A nanobody against a YubB ferredoxin-like domain

The target is the YubB ferredoxin-like domain-containing protein from Sulfobacillus, possibly a single domain of it.

Target sequence: MPNWCTNTLTITGPSSLVSQWAQTMQGSSVSWPDAGDADVVPAVLPLCFHRGVPIPADIVRQGFSPAGYDWCRRHWGTKWEPREFAENVPEVSVQPDGSATAFYRFDTAWSPPLAWLHTVAAHWPALTFALEYEEPDNAVSGDALWRDGQCVRRMAF

Starting nanobody, numbered sequentially along the chain: QVQLQESGGGLVQAGGSLRLSCAASAALSSFKLVGWYRQAPGKERAAAAAANSRGRTDAADSVKGRFTISRDNAKNTVYLQMNSLKPEDTAVYYCAAGNGGLLRMDYWGQGTQVTVSS

Here is the predicted structure of the unmutated complex.
Amino acid sequence: MPNWCTNTLTITGPSSLVSQWAQTMQGSSVSWPDAGDADVVPAVLPLCFHRGVPIPADIVRQGFSPAGYDWCRRHWGTKWEPREFAENVPEVSVQPDGSATAFYRFDTAWSPPLAWLHTVAAHWPALTFALEYEEPDNAVSGDALWRDGQCVRRMAF
Amino acid sequence: QVQLQESGGGLVQAGGSLRLSCAASAALSSFKLVGWYRQAPGKERAAAAAANSRGRTDAADSVKGRFTISRDNAKNTVYLQMNSLKPEDTAVYYCAAGNGGLLRMDYWGQGTQVTVSS
Repeated sequence: MPNWCTNTLTITGPSSLVSQWAQTMQGSSVSWPDAGDADVVPAVLPLCFHRGVPIPADIVRQGFSPAGYDWCRRHWGTKWEPREFAENVPEVSVQPDGSATAFYRFDTAWSPPLAWLHTVAAHWPALTFALEYEEPDNAVSGDALWRDGQCVRRMAF
Repeated sequence: QVQLQESGGGLVQAGGSLRLSCAASAALSSFKLVGWYRQAPGKERAAAAAANSRGRTDAADSVKGRFTISRDNAKNTVYLQMNSLKPEDTAVYYCAAGNGGLLRMDYWGQGTQVTVSS
């Protein structure tokens, strides 16, 4: 079992764009040929890293160990898709000014998905992304903020 | 209900030092994070320095090496030591504490003005 990193991700921006974001990032991930689950239908995830930063087909064909593992760690910053979602994610609130906030809470293996967010935030510059994360077994925590496609604040403890 | 009260603000010459204090009505150890935020005129409020419950600290790049957050558990007080002050450090400084994260602090003080003259 990995040490689980708990993540709170908040996406803020124009309501229609926040909705488009949430719809775009919902989906199913890949099935790894070396996992022995070829008959299992992948679950639809409310937030799917493969939807935002797709695993190349040739990496999927090579399998998770070691190709998929190495690729996900480099491009997502963590080896697996998000797990243990809070109920009713995303939780969306709409503000009187026409902006909206989508809220996600999920776990990642060992580390937060900082690499994934760097790539995704660059493709959605009109959205603000805020990540708060904690991995208590190694006393690691931090926060990061992306605005205008760039990481503008980062604290790590 | 937790109350936070800042003190120690004022006018200081560029290059000078100032220490802000924040007294809490509840044990600061009961929060995952305590921190100091600042808001300059026309700008958003942003974190300047923070400490977690294990005593690890970090500071914004613009103040790293100059600002140090600390706490005194006996006095239930958190401090911000500000050295080598610059005119751009002029802002209202707020103490905050919470269990969410730097972007979702639960309790805020009323603020104390720091003005750095050239």

All structures and changes in binding described here are computational predictions, and none has been measured.

Trial 1 makes the mutation N52W in the nanobody's CDR2. Relative to the parent (the best design so far, here the starting sequence), predicted binding deteriorates. A small polar amide gives way to a bulky indole, but neither molecule settles into a reliable position on the target, so contacts cannot explain the difference. The mutation is dropped.

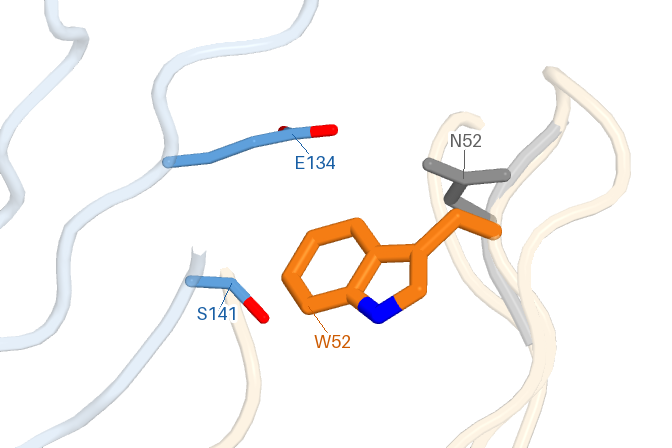
N52W near target E134 and S141, with the old binder laid onto the new pose, the old side chain gray, the new one orange and target residues blue. Dashes in these pictures mark polar contacts in a single prediction; the description keeps to bonds found in a majority of the models.

Trial 2 combines D58F in CDR2 with L102R in CDR3. The pair is a loser for predicted binding. One mutation removes a negative charge and the other adds a positive one. The placement remains uncertain, and the loss cannot be assigned to either.

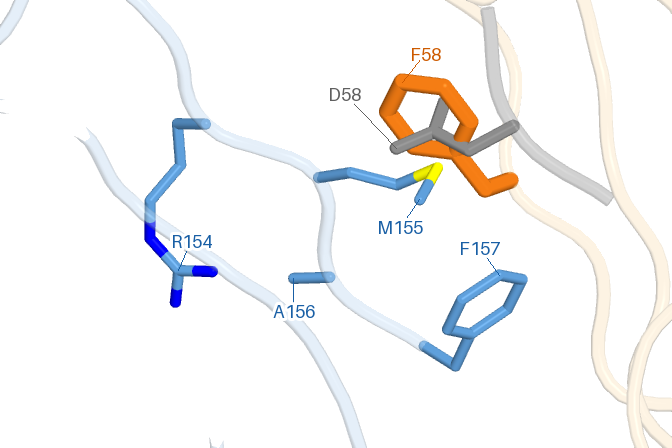
D58F with target R154, M155, A156 and F157.

Trial 3 introduces N52E and R54M, both in CDR2. The modelled grip on the target loosens. Together the mutations make the loop more negative, but without a trustworthy complex there is no telling whether charge is responsible. Neither is kept.

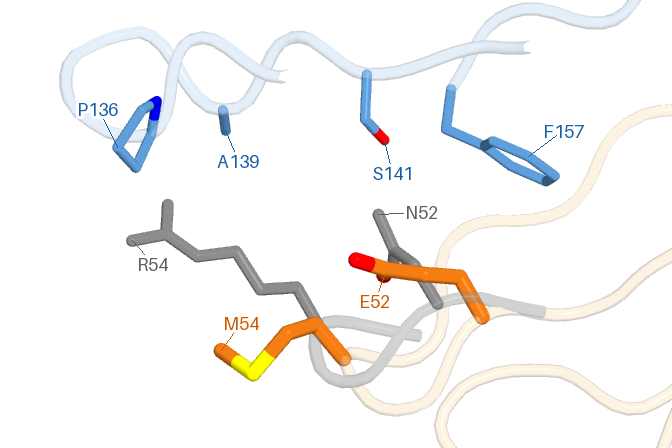
N52E and R54M with target P136, A139, S141 and F157.

Trial 4 tests L102D in CDR3. Predicted binding falls below the parent's. Leucine has now been exchanged for a charge of either sign without benefit, which may indicate a preference for a nonpolar side chain, although the earlier exchange had a companion mutation and neither variant docks convincingly.

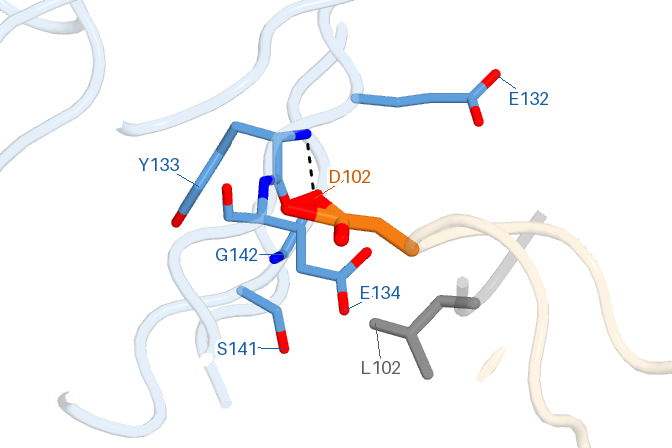
L102D near target E132, E134 and S141, with the old binder laid onto the new pose.

Trial 5 makes L33Y in CDR1. This mutation is a winner for predicted binding. The nanobody now adopts a well-defined pose, in which Y33 lies against F157, the target's C-terminal residue. Contact between aromatic rings plausibly helps to fix the orientation. The variant becomes the parent.

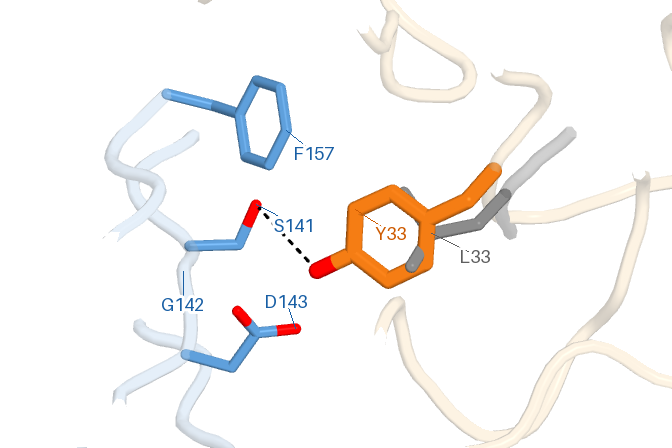
L33Y with target S141, G142, D143 and F157.

Trial 6 introduces R104L in CDR3. The variant's computed hold on the target weakens. In the parent, R104 forms a salt bridge with target E132; with leucine, the complex is no longer confidently placed. Leucine cannot pair with a carboxylate, so the charge pair appears important to this parent, and arginine stays.

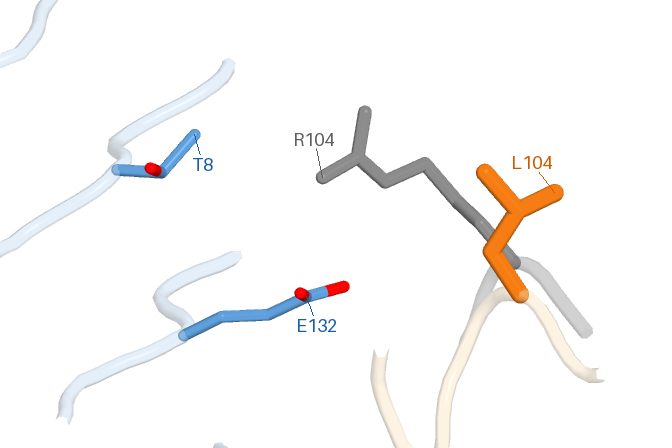
R104L with target T8 and E132.

Trial 7 changes the neighboring CDR3 residue with L103D. Predicted binding improves. L103 rests against target A130, D143 and L145, whereas aspartate keeps the contact with L145 and forms a salt bridge with target R153. A site that accepts leucine can evidently favor a charge when a partner lies within reach.

The interface also rearranges. Nanobody K32 gains a salt bridge with target E132, and Y33 both packs against E132 and hydrogen bonds to it. Meanwhile nanobody R104 releases E132, and L102 leaves target F157. The benefit may therefore come from the whole adjustment as much as from the new charge pair. L103D joins L33Y in the parent.

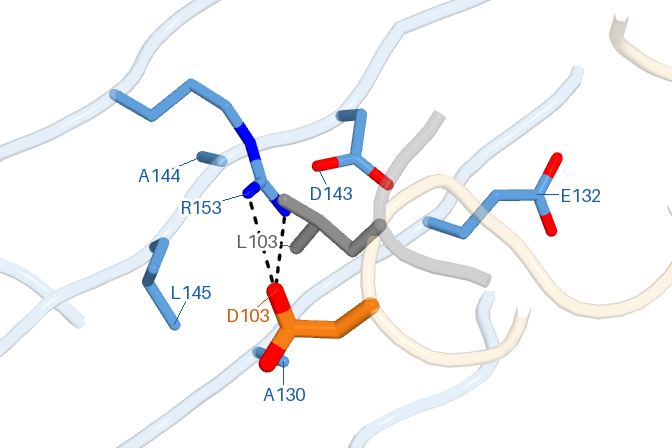
L103D with target A130, D143, L145 and R153.

Trial 8 tests R54F in CDR2. The mutation counts as a loss for predicted binding. Arginine and phenylalanine both lie against target A139, so the contacts do not account for the result. Arginine's positive charge may suit this acidic region of the target, but that is conjecture. R54 is retained.

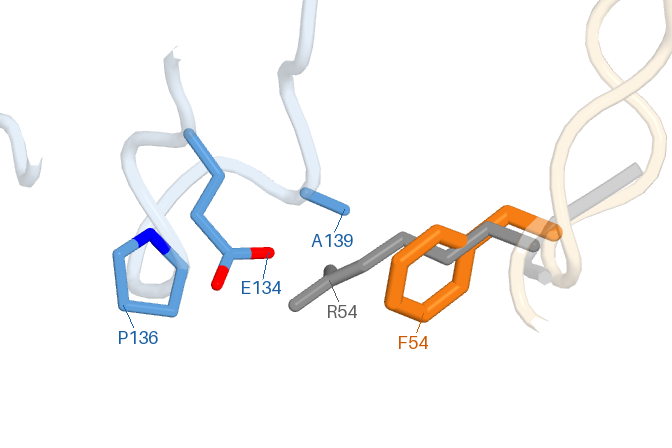
R54F with target E134, P136 and A139.

Trial 9 makes D58E in CDR2. The modelled grip loosens sharply. Nanobody D58 nestles against target M155 and F157 and hydrogen bonds to the backbone of A156 between them; with glutamate, the pose becomes unreliable. Because charge is conserved, the likely cause is geometry. A backbone partner has little freedom to move, and an added methylene can carry the carboxylate out of position. The parent is unchanged.

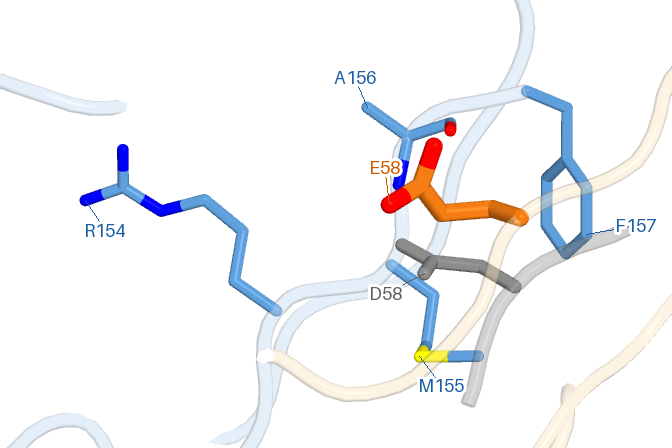
D58E with target R154, M155, A156 and F157.

Trial 10 introduces K32R in CDR1. Relative to the parent, binding is predicted to deteriorate. K32 forms salt bridges with target E132 and E134, while arginine only grazes E134. Lysine's compact ammonium group presumably fits between the carboxylates better than a broad, flat guanidinium. Lysine stays.

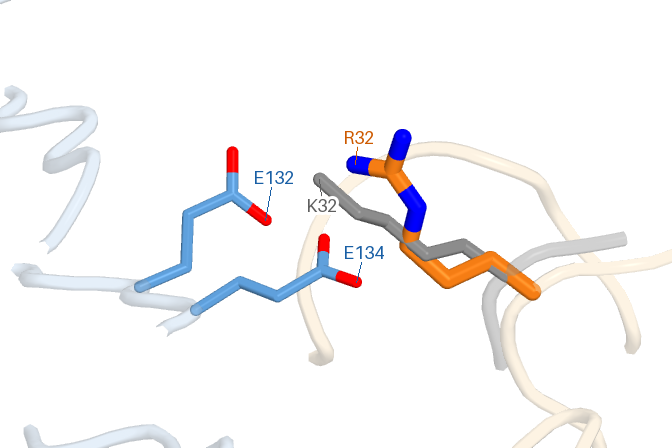
K32R with target E132 and E134.

Trial 11 tests A51L in CDR2. The mutation is neutral for predicted binding. Alanine makes only glancing contact with target F157, and leucine does no more. The added bulk apparently finds no further target surface to cover, and it is not adopted.

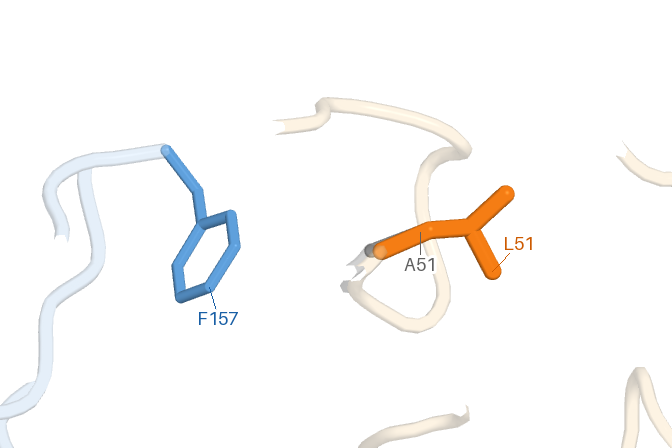
A51L with target F157.

Trial 12 makes A59P in CDR2. The computed hold on the target weakens greatly. A59 merely brushes target M155, yet the proline variant has no dependable pose. So slight a contact is unlikely to explain the loss. More probably proline, which restricts the backbone and lacks an amide hydrogen, distorts the segment carrying nanobody D58. Alanine is kept.

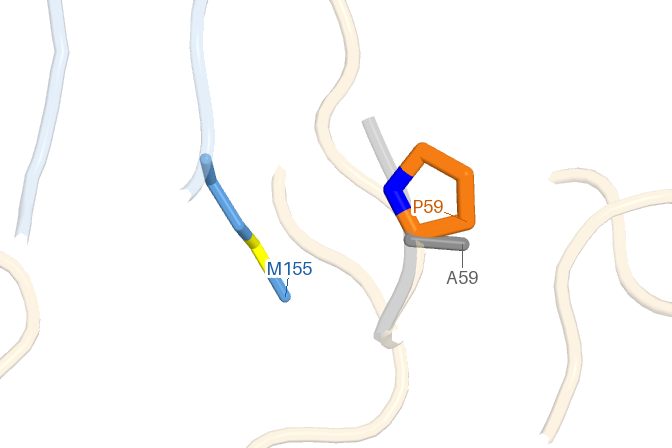
A59P near target M155, with the variant laid onto the parent's pose.

Trial 13 returns to D58F, this time alone and in the current parent. Predicted binding deteriorates severely. Aspartate's fit against target M155 and F157 and its hydrogen bond to the A156 backbone give way to an uncertain placement. The nonpolar neighbors might seem to welcome a ring, but phenylalanine cannot supply that bond and is probably too large. As with glutamate, the result points to a need for a short polar side chain, and D58 stays.

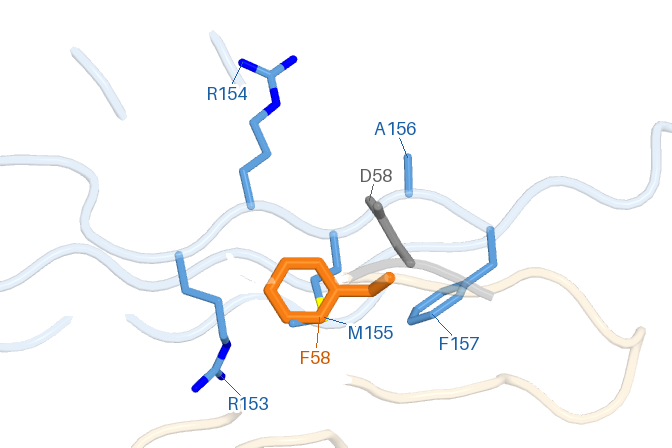
D58F near target M155, A156 and F157, with the variant laid onto the parent's pose.

Trial 14 introduces G100A in CDR3. The modelled grip neither tightens nor loosens appreciably. Glycine has no persistent contact with the target, and alanine just skims target E132. The loop seems to tolerate a methyl group without profiting from it, so the parent stands.

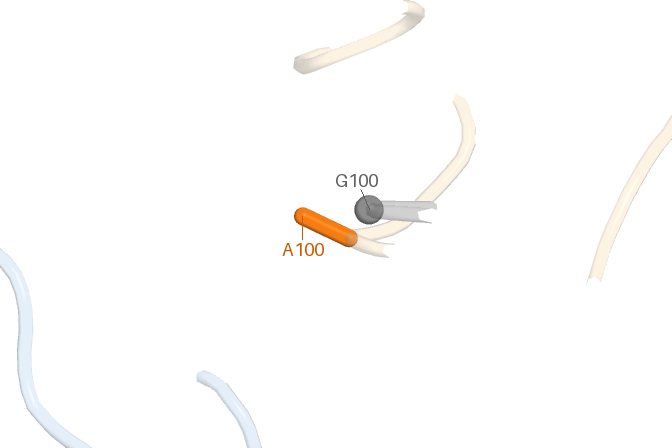
G100A, with no target residue close enough to be drawn.

Trial 15 combines Y33R in CDR1 with S53Y in CDR2. The pair is a predicted winner. Arginine gives up tyrosine's hydrogen bond and packing with target E132, but stays against target F157 and forms a salt bridge with target D143. Position 33 thus seems not to require an aromatic ring, provided its side chain can reach F157. At position 53, where serine has no lasting contact, the longer tyrosine hydrogen bonds to target E134.

Target E132 also finds other partners, as the backbone of nanobody G101 hydrogen bonds to it and R104 regains its salt bridge. Neither mutation is tested alone, so the credit is shared, and both pass into the parent.

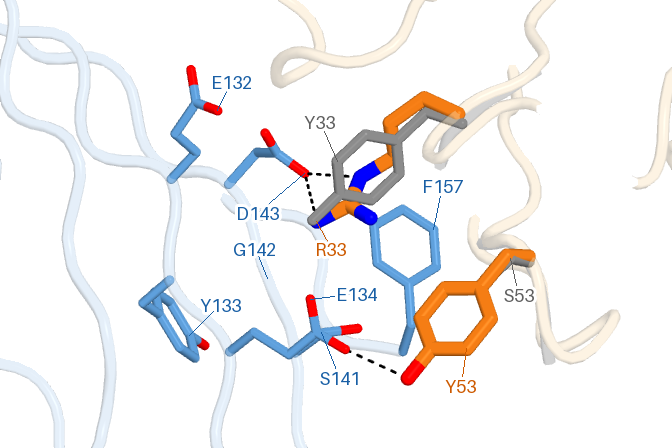
Y33R and S53Y with target E132, E134, D143 and F157.

Trial 16 pairs D58V in CDR2 with R104H in CDR3. The variant's predicted grip loosens drastically. Valine still lies against target M155 and F157 but lacks the hydrogen bond to the A156 backbone. Histidine touches target T10 and escapes arginine's proximity to the like-charged target R105, but forfeits the salt bridge with E132.

Elsewhere, nanobody K32 comes close to target R105, and R33 packs and pairs with E132, while G101 loses its bond to E132 and L102 its contact with target R153. Both mutations remove polar interactions at positions already found sensitive, so either could be responsible. Neither is kept.

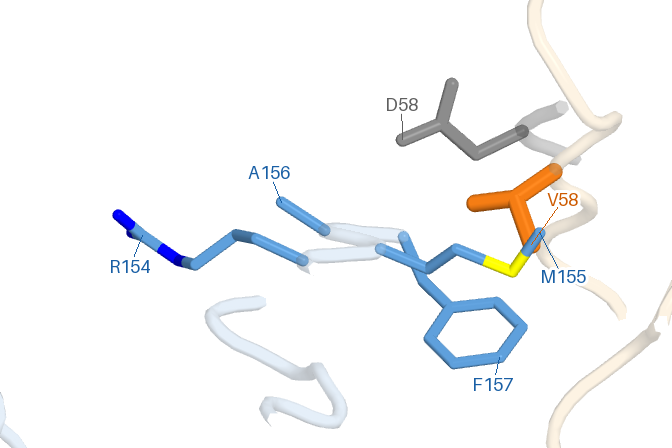
D58V with target R154, M155, A156 and F157.

The best design overall is that of trial 15, which differs from the start by L33R, S53Y and L103D. It has a confidently modelled interface and is predicted to bind far better than the starting nanobody.

Final sequence: QVQLQESGGGLVQAGGSLRLSCAASAALSSFKRVGWYRQAPGKERAAAAAANYRGRTDAADSVKGRFTISRDNAKNTVYLQMNSLKPEDTAVYYCAAGNGGLDRMDYWGQGTQVTVSS

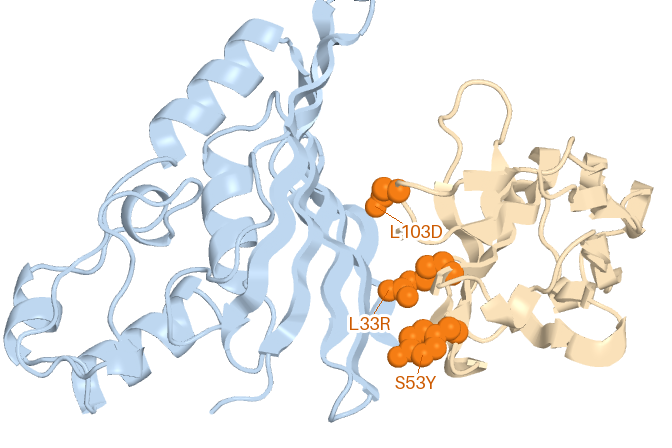
The final complex, with the target pale blue, the nanobody pale orange and the side chains that differ from the start as orange spheres.

The predictions favor a binder that answers the charges on the target's exposed strands while covering its C-terminal end. Target E132 is met by lysine at nanobody position 32, arginine at 104 and the backbone of G101. Target D143 pairs with arginine at 33, E134 takes a hydrogen bond from tyrosine at 53, and R153 pairs with aspartate at 103, which also rests on target A130 and L145. Framework E44 adds a salt bridge to target R147, though its contribution is untested.

Target F157 is the center of the packing, surrounded by nanobody R33, A50, N52, R56 and D58. Aspartate at 58 is the most clearly demanding choice, apparently because its short side chain fits beside target M155 and F157 while bonding to the A156 backbone. Leucine at 102 lies against target D143, R153 and M155, asparagine at 52 hydrogen bonds to target S141, and arginine at 54 rests on target A139.

The predictions discourage longer or nonpolar residues at 58, proline at 59, phenylalanine at 54 and removal of the positive charge at 104, while the added bulk tried at 51 and 100 brings nothing. Even the conservative exchanges K32R and D58E lower predicted binding, which suggests that this target asks for the right reach and shape as well as the right charge.